# Editing a nanobody against a UPF0235 protein

The target is UPF0235 protein CL472_11955 from an Acidobacteriota bacterium, or possibly one domain of it.

Target sequence: MRVNVDPRDLEILDGPKGAALSVRVVPRAGRSKLSGIRQGALLVHLAAAPVKGAANQVLTLLLSTVLDVPRTRVRVISGEHARQKRLMIEGLSAAEVARRLVAAL

Starting nanobody: QVQLQESGGGLVQAGGSLRLSCAASGGTRGILAMAWFRQAPGKAREFAAGIDKVRDKIDYEDSVKGRFTISRDNAKNTMYLQMNSLKPEDTAVYYCAARTTWDENGYTKREEYAYWGKGTQVTVSS

Predicted structure:
Amino acid sequence: MRVNVDPRDLEILDGPKGAALSVRVVPRAGRSKLSGIRQGALLVHLAAAPVKGAANQVLTLLLSTVLDVPRTRVRVISGEHARQKRLMIEGLSAAEVARRLVAAL
Amino acid sequence: QVQLQESGGGLVQAGGSLRLSCAASGGTRGILAMAWFRQAPGKAREFAAGIDKVRDKIDYEDSVKGRFTISRDNAKNTMYLQMNSLKPEDTAVYYCAARTTWDENGYTKREEYAYWGKGTQVTVSS
């Protein structure tokens, strides 16, 4: 059973080139998946080991796929080595990022 | 909530062509892989062709390589299977499948797909 997801629960900030999205990563999952919203952040399970660089690469690939933007427009801007991260999504407003993410959940 | 509907099946003579369509609706943005499986009479449902959307990778079962081409139209949320040079052994019910989970190695396995269409019959006469 899917949990209802409210786009207003995501903390996304508009900026001059796009939107900044908060993400919380759960590593060492069996499979990678966008898993909902937790305390304002997009919750993401990742199959990759919590090795520097590998998890961020999978995360940016998953988000670029779901958001339908080129991978180069999705970048980790804080929390590179942490489970709580902030990502820049270039070329989309915060409202559009929220809409697309809710549609994927 | 992902819903899949196949179309385009039918009867065709050996050597002919068909194009199958799979229209997706519902939570389609969460789809991370899609595939065509087929079930010949008396056999298990087996992978035929698939797309890993995360790595933009396409894979084919060996017996269809060079004859079948899988593609997508993102604007229509539709996946296609162009089947050329059809043989009687291609006779099967063809199923569209989708999953909202991902790993590098799992997208060819039937048990990893949560969403399935009802299937479309392809019959190839000799």
């Amino acid at each position: 059973m899917r949990v209802n997801v409210d786009p207003r629960d995501l903390e996304i900030l508009d900026g001059p080139k796009g939107a900044a999205l908060s993400v919380r990563v759960v590593p060492r999952a069996g499979r990678s998946k966008l898993s909902g919203i937790r305390q304002g952040a997009l919750l993401v399970h990742l199959a990759a080991a919590p090795v520097k660089g590998a998890a961020n690469q999978v995360l940016t690939l998953l988000l670029s796929t779901v958001l339908d933007v080129p991978r180069t427009r999705v970048r980790v801007i804080s929390g590179e080595h942490a489970r709580q991260k902030r990502l820049m999504i270039e070329g989309l407003s915060a409202a559009e990022v929220a809409r697309r993410l809710v549609a994927a959940l | 909530q992902v819903q899949l509907q196949e179309s385009g099946g039918g009867l065709v003579q050996a050597g002919g062509s068909l194009r199958l369509s799979c229209a997706a609706s519902g939570g389609t943005r969460g789809i991370l892989a899609m595939a065509w499986f087929r079930q010949a009479p008396g056999k298990a449902r087996e992978f035929a062709a698939g797309i890993d959307k995360v790595r933009d990778k396409i894979d084919y079962e060996d017996s269809v390589k060079g004859r079948f081409t899988i593609s997508r139209d993102n604007a229509k949320n539709t996946m296609y299977l162009q089947m050329n040079s059809l043989k009687p052994e291609d006779t099967a019910v063809y199923y569209c499948a989708a999953r909202t989970t991902w790993d590098e190695n799992g997208y060819t396995k039937r048990e990893e797909y949560a969403y399935w269409g009802k299937g479309t019959q392809v019959t190839v006469s000799s």

The site spans helical residues such as V58, L61, L62, T65, V66, R100 and V102 to A104, strand residues S32 and K33, and loop residues including R2, R31 and L105. Numbering is sequential along each chain, with no antibody scheme.

All structures and binding effects here are computed, not measured in a lab. Each mutant is compared with the parent sequence, the best design so far. The starting nanobody has no reliably modelled pose.

1. Q: V54Q puts a polar amide in CDR2, where the valine has no established contacts. What is the predicted net effect on binding? A: A net loss. The mutant also lacks a reliable pose, so the cause is unclear.

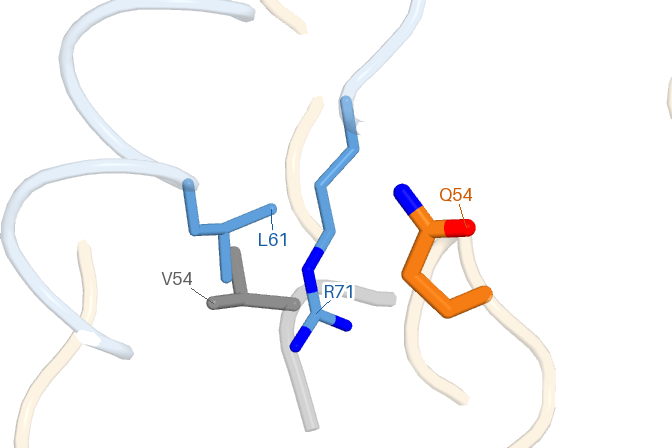
V54Q near target L61 and R71, with the old binder overlaid on the new pose (old side chain gray, new orange, target blue). Throughout, dashed lines are the polar contacts of just the one model drawn; the text goes by what most predictions agree on, which may be fewer bonds.

2. Q: R29E reverses a CDR1 charge whose partners are still unknown. Would you expect a stronger or weaker binder? A: Weaker, by prediction. The pose stays uncertain, leaving no contacts to interpret.

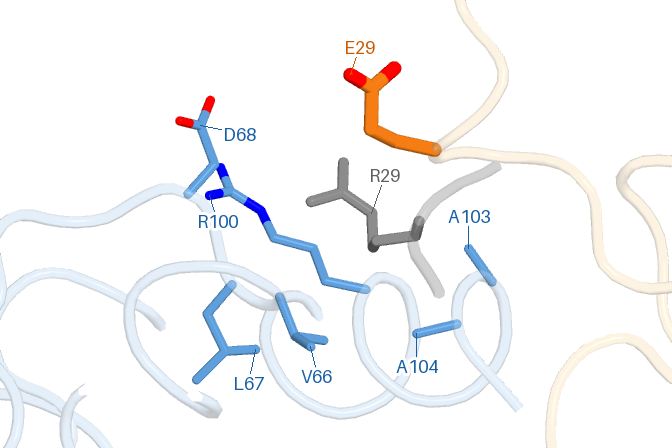
R29E beside target V66, D68 and R100.

3. Q: L32V shortens a CDR1 leucine, also without known partners. Verdict? A: Predicted to be detrimental. Again, no dependable pose shows why.

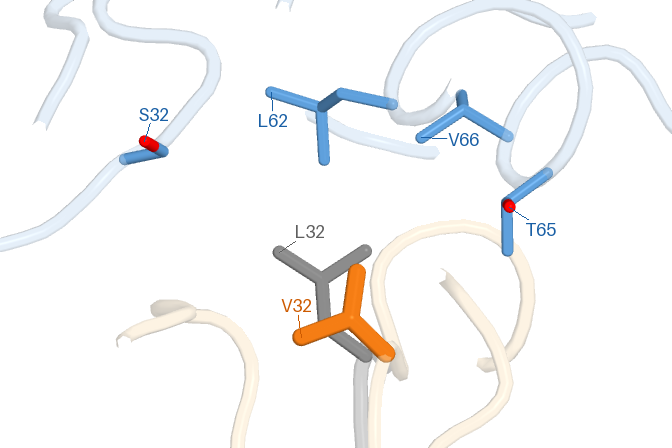
L32V with target S32, L62, T65 and V66.

4. Q: E112S swaps a CDR3 glutamate, as yet unplaced on the target, for a small neutral serine. What does this do to modelled binding? A: A net gain, and E112S joins the parent sequence. A credible pose appears, with the serine just grazing target R31. So faint a contact hardly explains the gain.

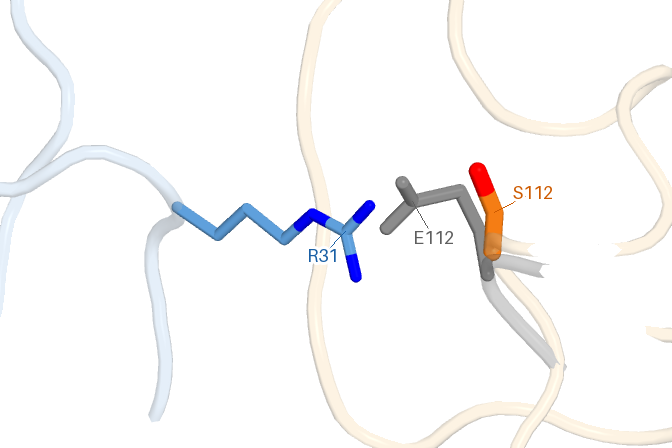
E112S and target R31.

5. Q: Binder L32 now rests against target L62. Would L32F bind more strongly or more weakly? A: Much more weakly, the prediction says, and the pose becomes unreliable. Since valine also lost, this spot may need leucine's particular shape as well as its hydrophobicity.

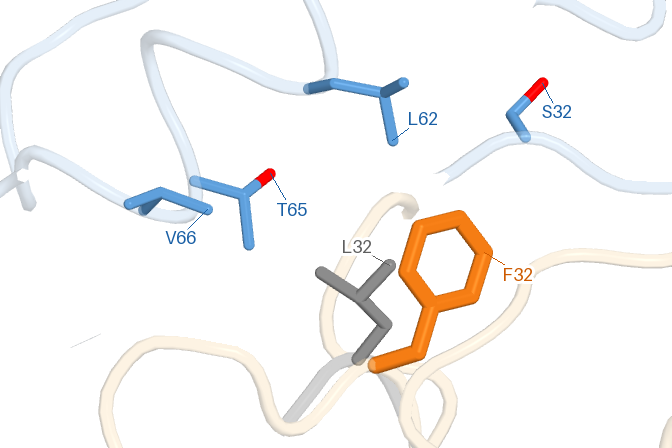
L32F overlaid on the earlier pose, near target L62, T65 and V66.

6. Q: Binder V54 nestles against target L61 and L62, while CDR3's D103 lies against target R31 and forms a salt bridge with it. Verdict on V54I plus D103N? A: Strongly detrimental in the model, with no trustworthy pose left. Extra bulk by the helix or the missing charge could be responsible, and the pair cannot be separated.

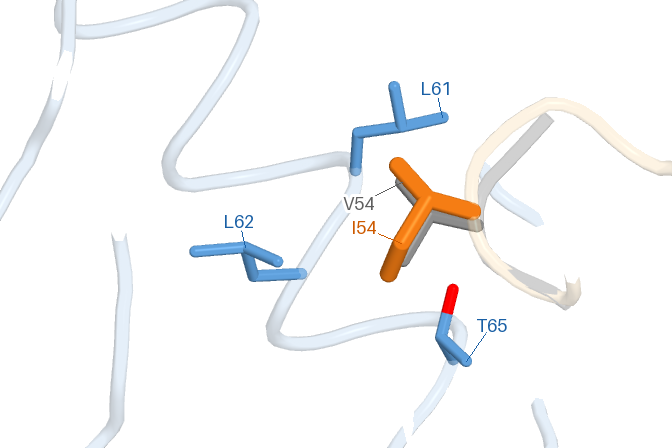
V54I overlaid on the earlier pose, with target L61, L62 and T65.

7. Q: CDR1's G27 only brushes target A103. What net effect is predicted for G27D? A: A large loss, and the pose is no longer dependable. An acid may be repelled by the backbone carbonyls at the end of the target's last helix.

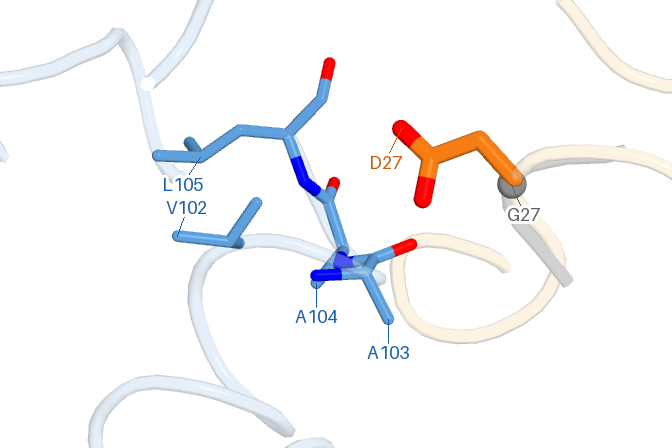
G27D overlaid on the earlier pose, beside target V102 to L105.

8. Q: L32Y and D103G replace the binder residues touching target L62 and R31, respectively. Stronger or weaker? A: Far weaker by prediction, without a settled pose. This echoes the earlier ring at position 32 and charge removal at 103, but neither edit can be blamed alone.

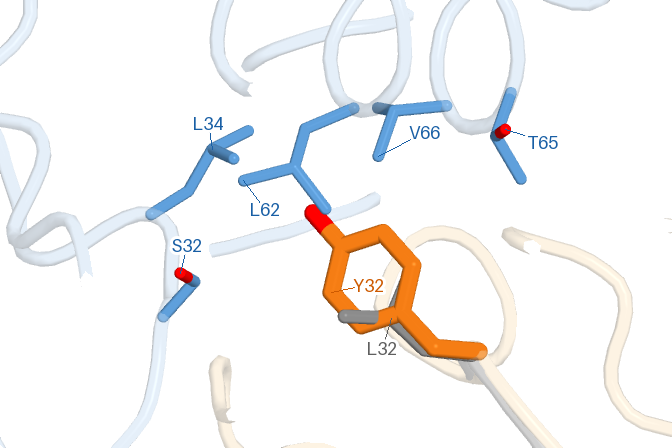
L32Y overlaid on the earlier pose, among target L34, L62 and V66.

9. Q: CDR3's E111 makes only glancing contact with target R31. Verdict on the hydrophobic swap E111L? A: Predicted to be highly detrimental, leaving the pose uncertain. The contacts offer little explanation, though the acid may attract R31 from a distance or support its own loop.

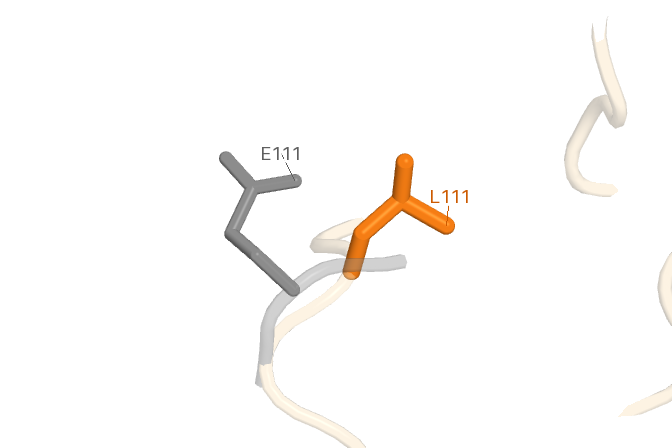
E111L overlaid on the earlier pose, with no target residue close enough to draw.

10. Q: CDR3's T101 sits against target R31 and K33. How does T101D change computed binding? A: A large net gain, and the edit is kept. Aspartate retains both neighbors and forms a salt bridge with R31. A negative charge probably suits this basic patch better than a neutral hydroxyl.

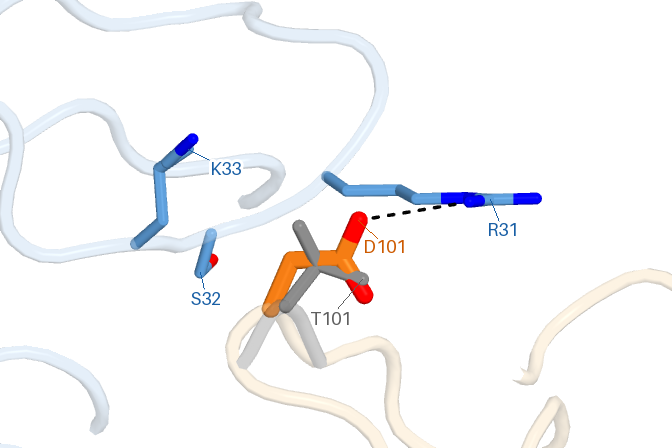
T101D with target R31, S32 and K33.

11. Q: Binder R29 hydrogen-bonds to the backbone of target V66 and lies against V66, R100, A103 and A104, despite sharing a positive charge with that R100. Is R29K stronger or weaker? A: Weaker in the model. Lysine touches only the alanines. Charge alone seems insufficient, and arginine's longer reach and flat, hydrogen-bonding tip likely matter.

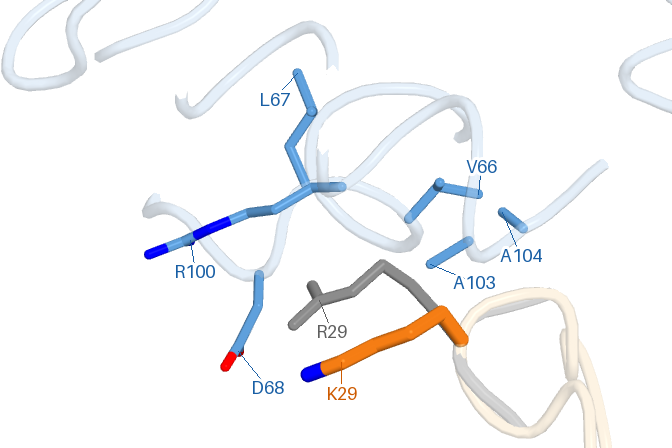
R29K among target V66, R100, A103 and A104.

12. Q: Binder D101 contacts target K33 and pairs its charge with R31. Verdict on D101Q? A: Strongly detrimental to predicted binding. Glutamine touches both residues, but the salt bridge disappears, and binder R29 stops leaning on target V66. With both threonine and glutamine trailing aspartate, charge looks like the deciding feature.

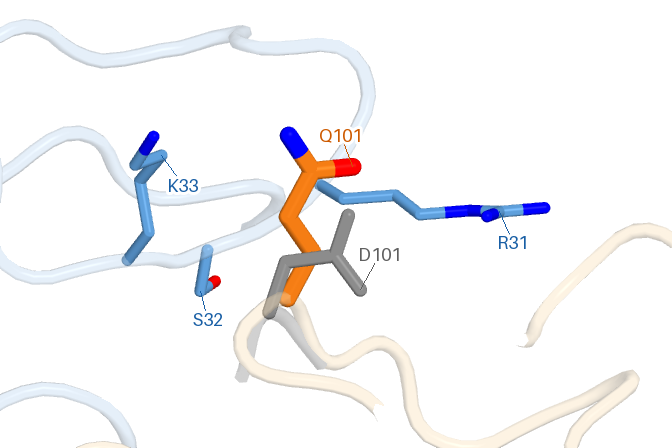
D101Q facing target R31, S32 and K33.

13. Q: Binder G27 skims target A103, and CDR3's T100 skims target K33. What is the modelled net effect of G27R with T100R? A: A large gain, so both enter the parent sequence. R27 hydrogen-bonds to the backbone of target V102, A103 and L105 and lies against the like-charged R2. Binder R100 bonds to the backbone of target A104 and L105, and binder K53 gains a backbone hydrogen bond to target T65. The arginines plausibly cap the helix end, where exposed carbonyls welcome positive donors, but their shares are unresolved here.

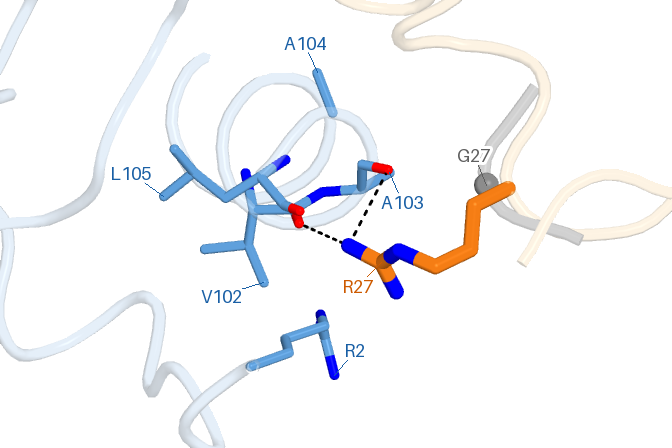
G27R with target R2 and V102 to L105.

14. Q: R27G removes the side chain reaching target R2 and the helix end, leaving binder R100 in place. Stronger or weaker? A: Much weaker, as predicted by the model. Glycine merely brushes target A103. This isolates R27 as a major contributor, its hydrogen bonds apparently outweighing repulsion from R2. The value of T100R alone remains unknown.

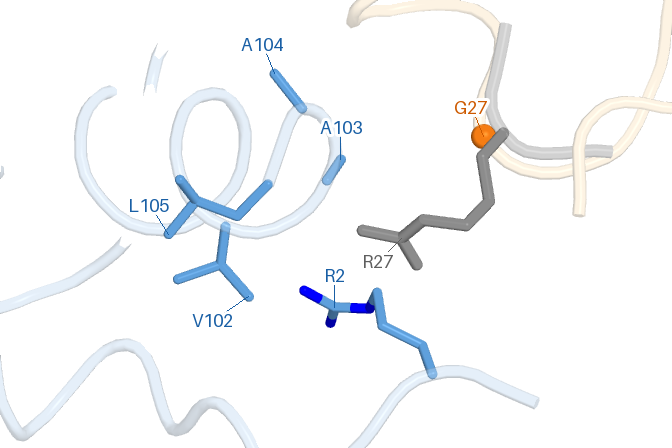
R27G beside target R2 and V102 to L105.

15. Q: Binder S112 is at the fringe of target R31. Verdict on S112D? A: Detrimental in the prediction. Aspartate forms a salt bridge with R31, but binder R55 loses contact with target L61. Both acids tried here trail serine, perhaps because D101, D103 and E111 already bring enough negative charge to this part of the binder.

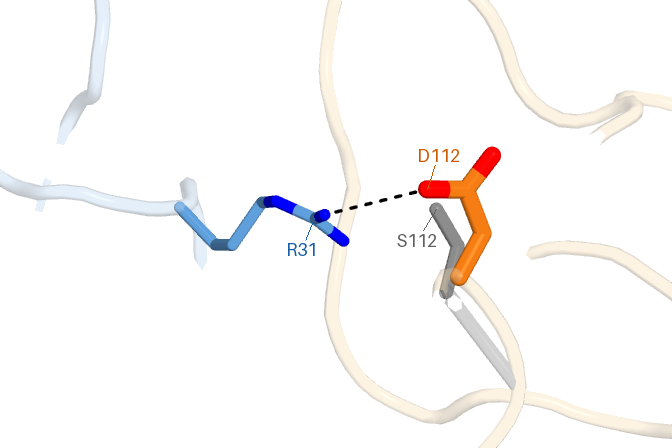
S112D next to target R31.

16. Q: Binder R29 still bonds to target V66 and touches target R100, A103 and A104. What net effect is computed for R29K in the current parent sequence? A: A large loss. Lysine again keeps only the alanines, and binder R55 also leaves target L61. The added arginines apparently cannot cover for this one.

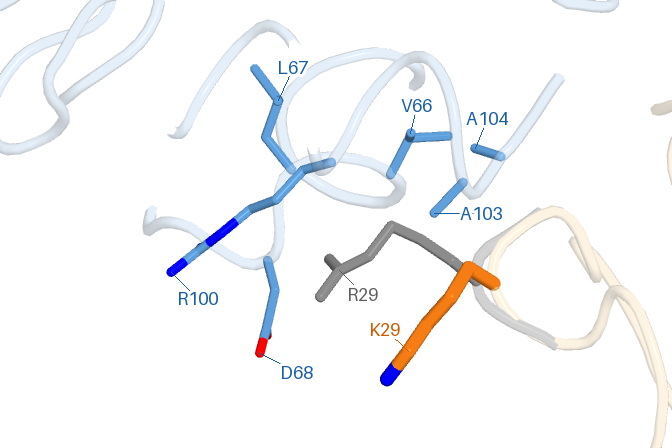
R29K with target V66, D68, R100, A103 and A104.

17. Q: CDR3's W102 makes a backbone-to-backbone hydrogen bond with target S32 and rests on target V58. Would W102S be stronger or weaker? A: Predicted to be weaker. The backbone bond survives, but the V58 contact goes, as does binder R55's contact with target L61. Serine is probably too small and polar to cover this hydrophobic surface.

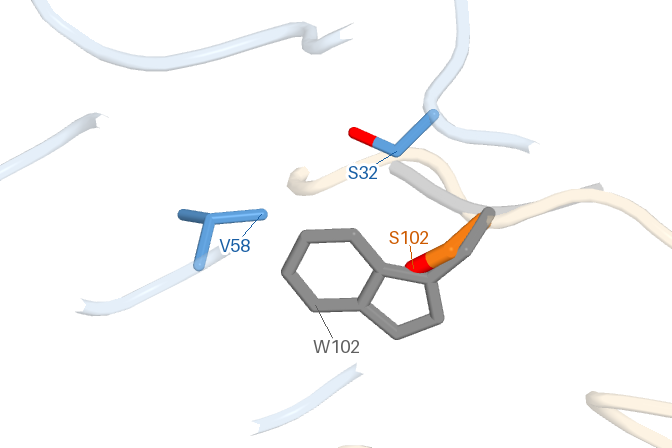
W102S near target S32 and V58.

18. Q: W102F puts a smaller aromatic ring at that same contact with target S32 and V58. Verdict? A: Detrimental to modelled binding. Phenylalanine keeps the backbone bond and touches target S32, V58 and L62, while binder D103 regains a salt bridge with R31. However, CDR2 loses K53's bond to target T65, V54's contact with L62 and R55's with L61. Tryptophan may hold the binder at an angle that better seats CDR2.

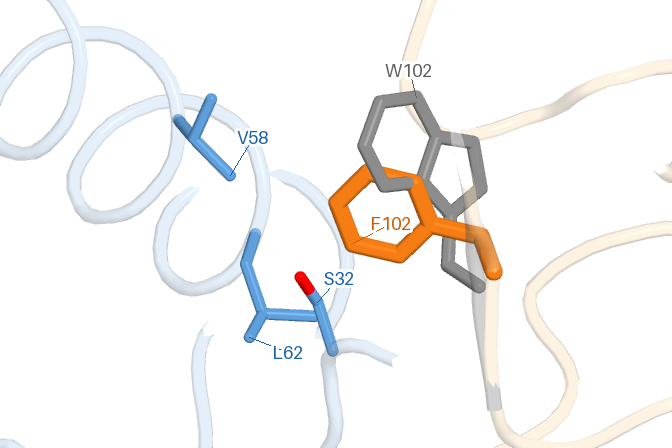
W102F with target S32, V58 and L62.

The best design overall comes from mutant 13 and carries G27R, T100R, T101D and E112S. It has a confidently modelled interface and is predicted to bind far better than the start.

Final sequence: QVQLQESGGGLVQAGGSLRLSCAASGRTRGILAMAWFRQAPGKAREFAAGIDKVRDKIDYEDSVKGRFTISRDNAKNTMYLQMNSLKPEDTAVYYCAARRDWDENGYTKRESYAYWGKGTQVTVSS

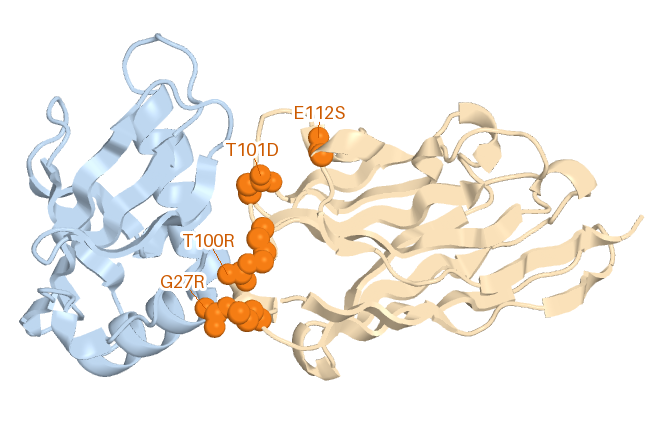
The final complex, with the target pale blue, the binder pale orange and side chains that differ from the start as orange spheres.

So what does this target want? The predictions favor arginines that hydrogen-bond to its backbone: binder R27 at the C-terminal helix end and R29 at target V66. Binder R100 also reaches the helix end, though it was never tested alone. Target R31 calls for aspartate at binder position 101, with D103 and E111 best retained and a small neutral residue at 112. The hydrophobic face of target V58, L61 and L62 is best served by binder W102, L32 and V54, with K53 and R55 alongside.

The predictions disfavor glycine or aspartate at binder position 27, lysine or glutamate at 29, valine or aromatic rings at 32, glutamine at 54, neutral residues at 101, smaller side chains at 102, leucine at 111 and acids at 112. They also caution against prizing a new salt bridge when contacts elsewhere are lost.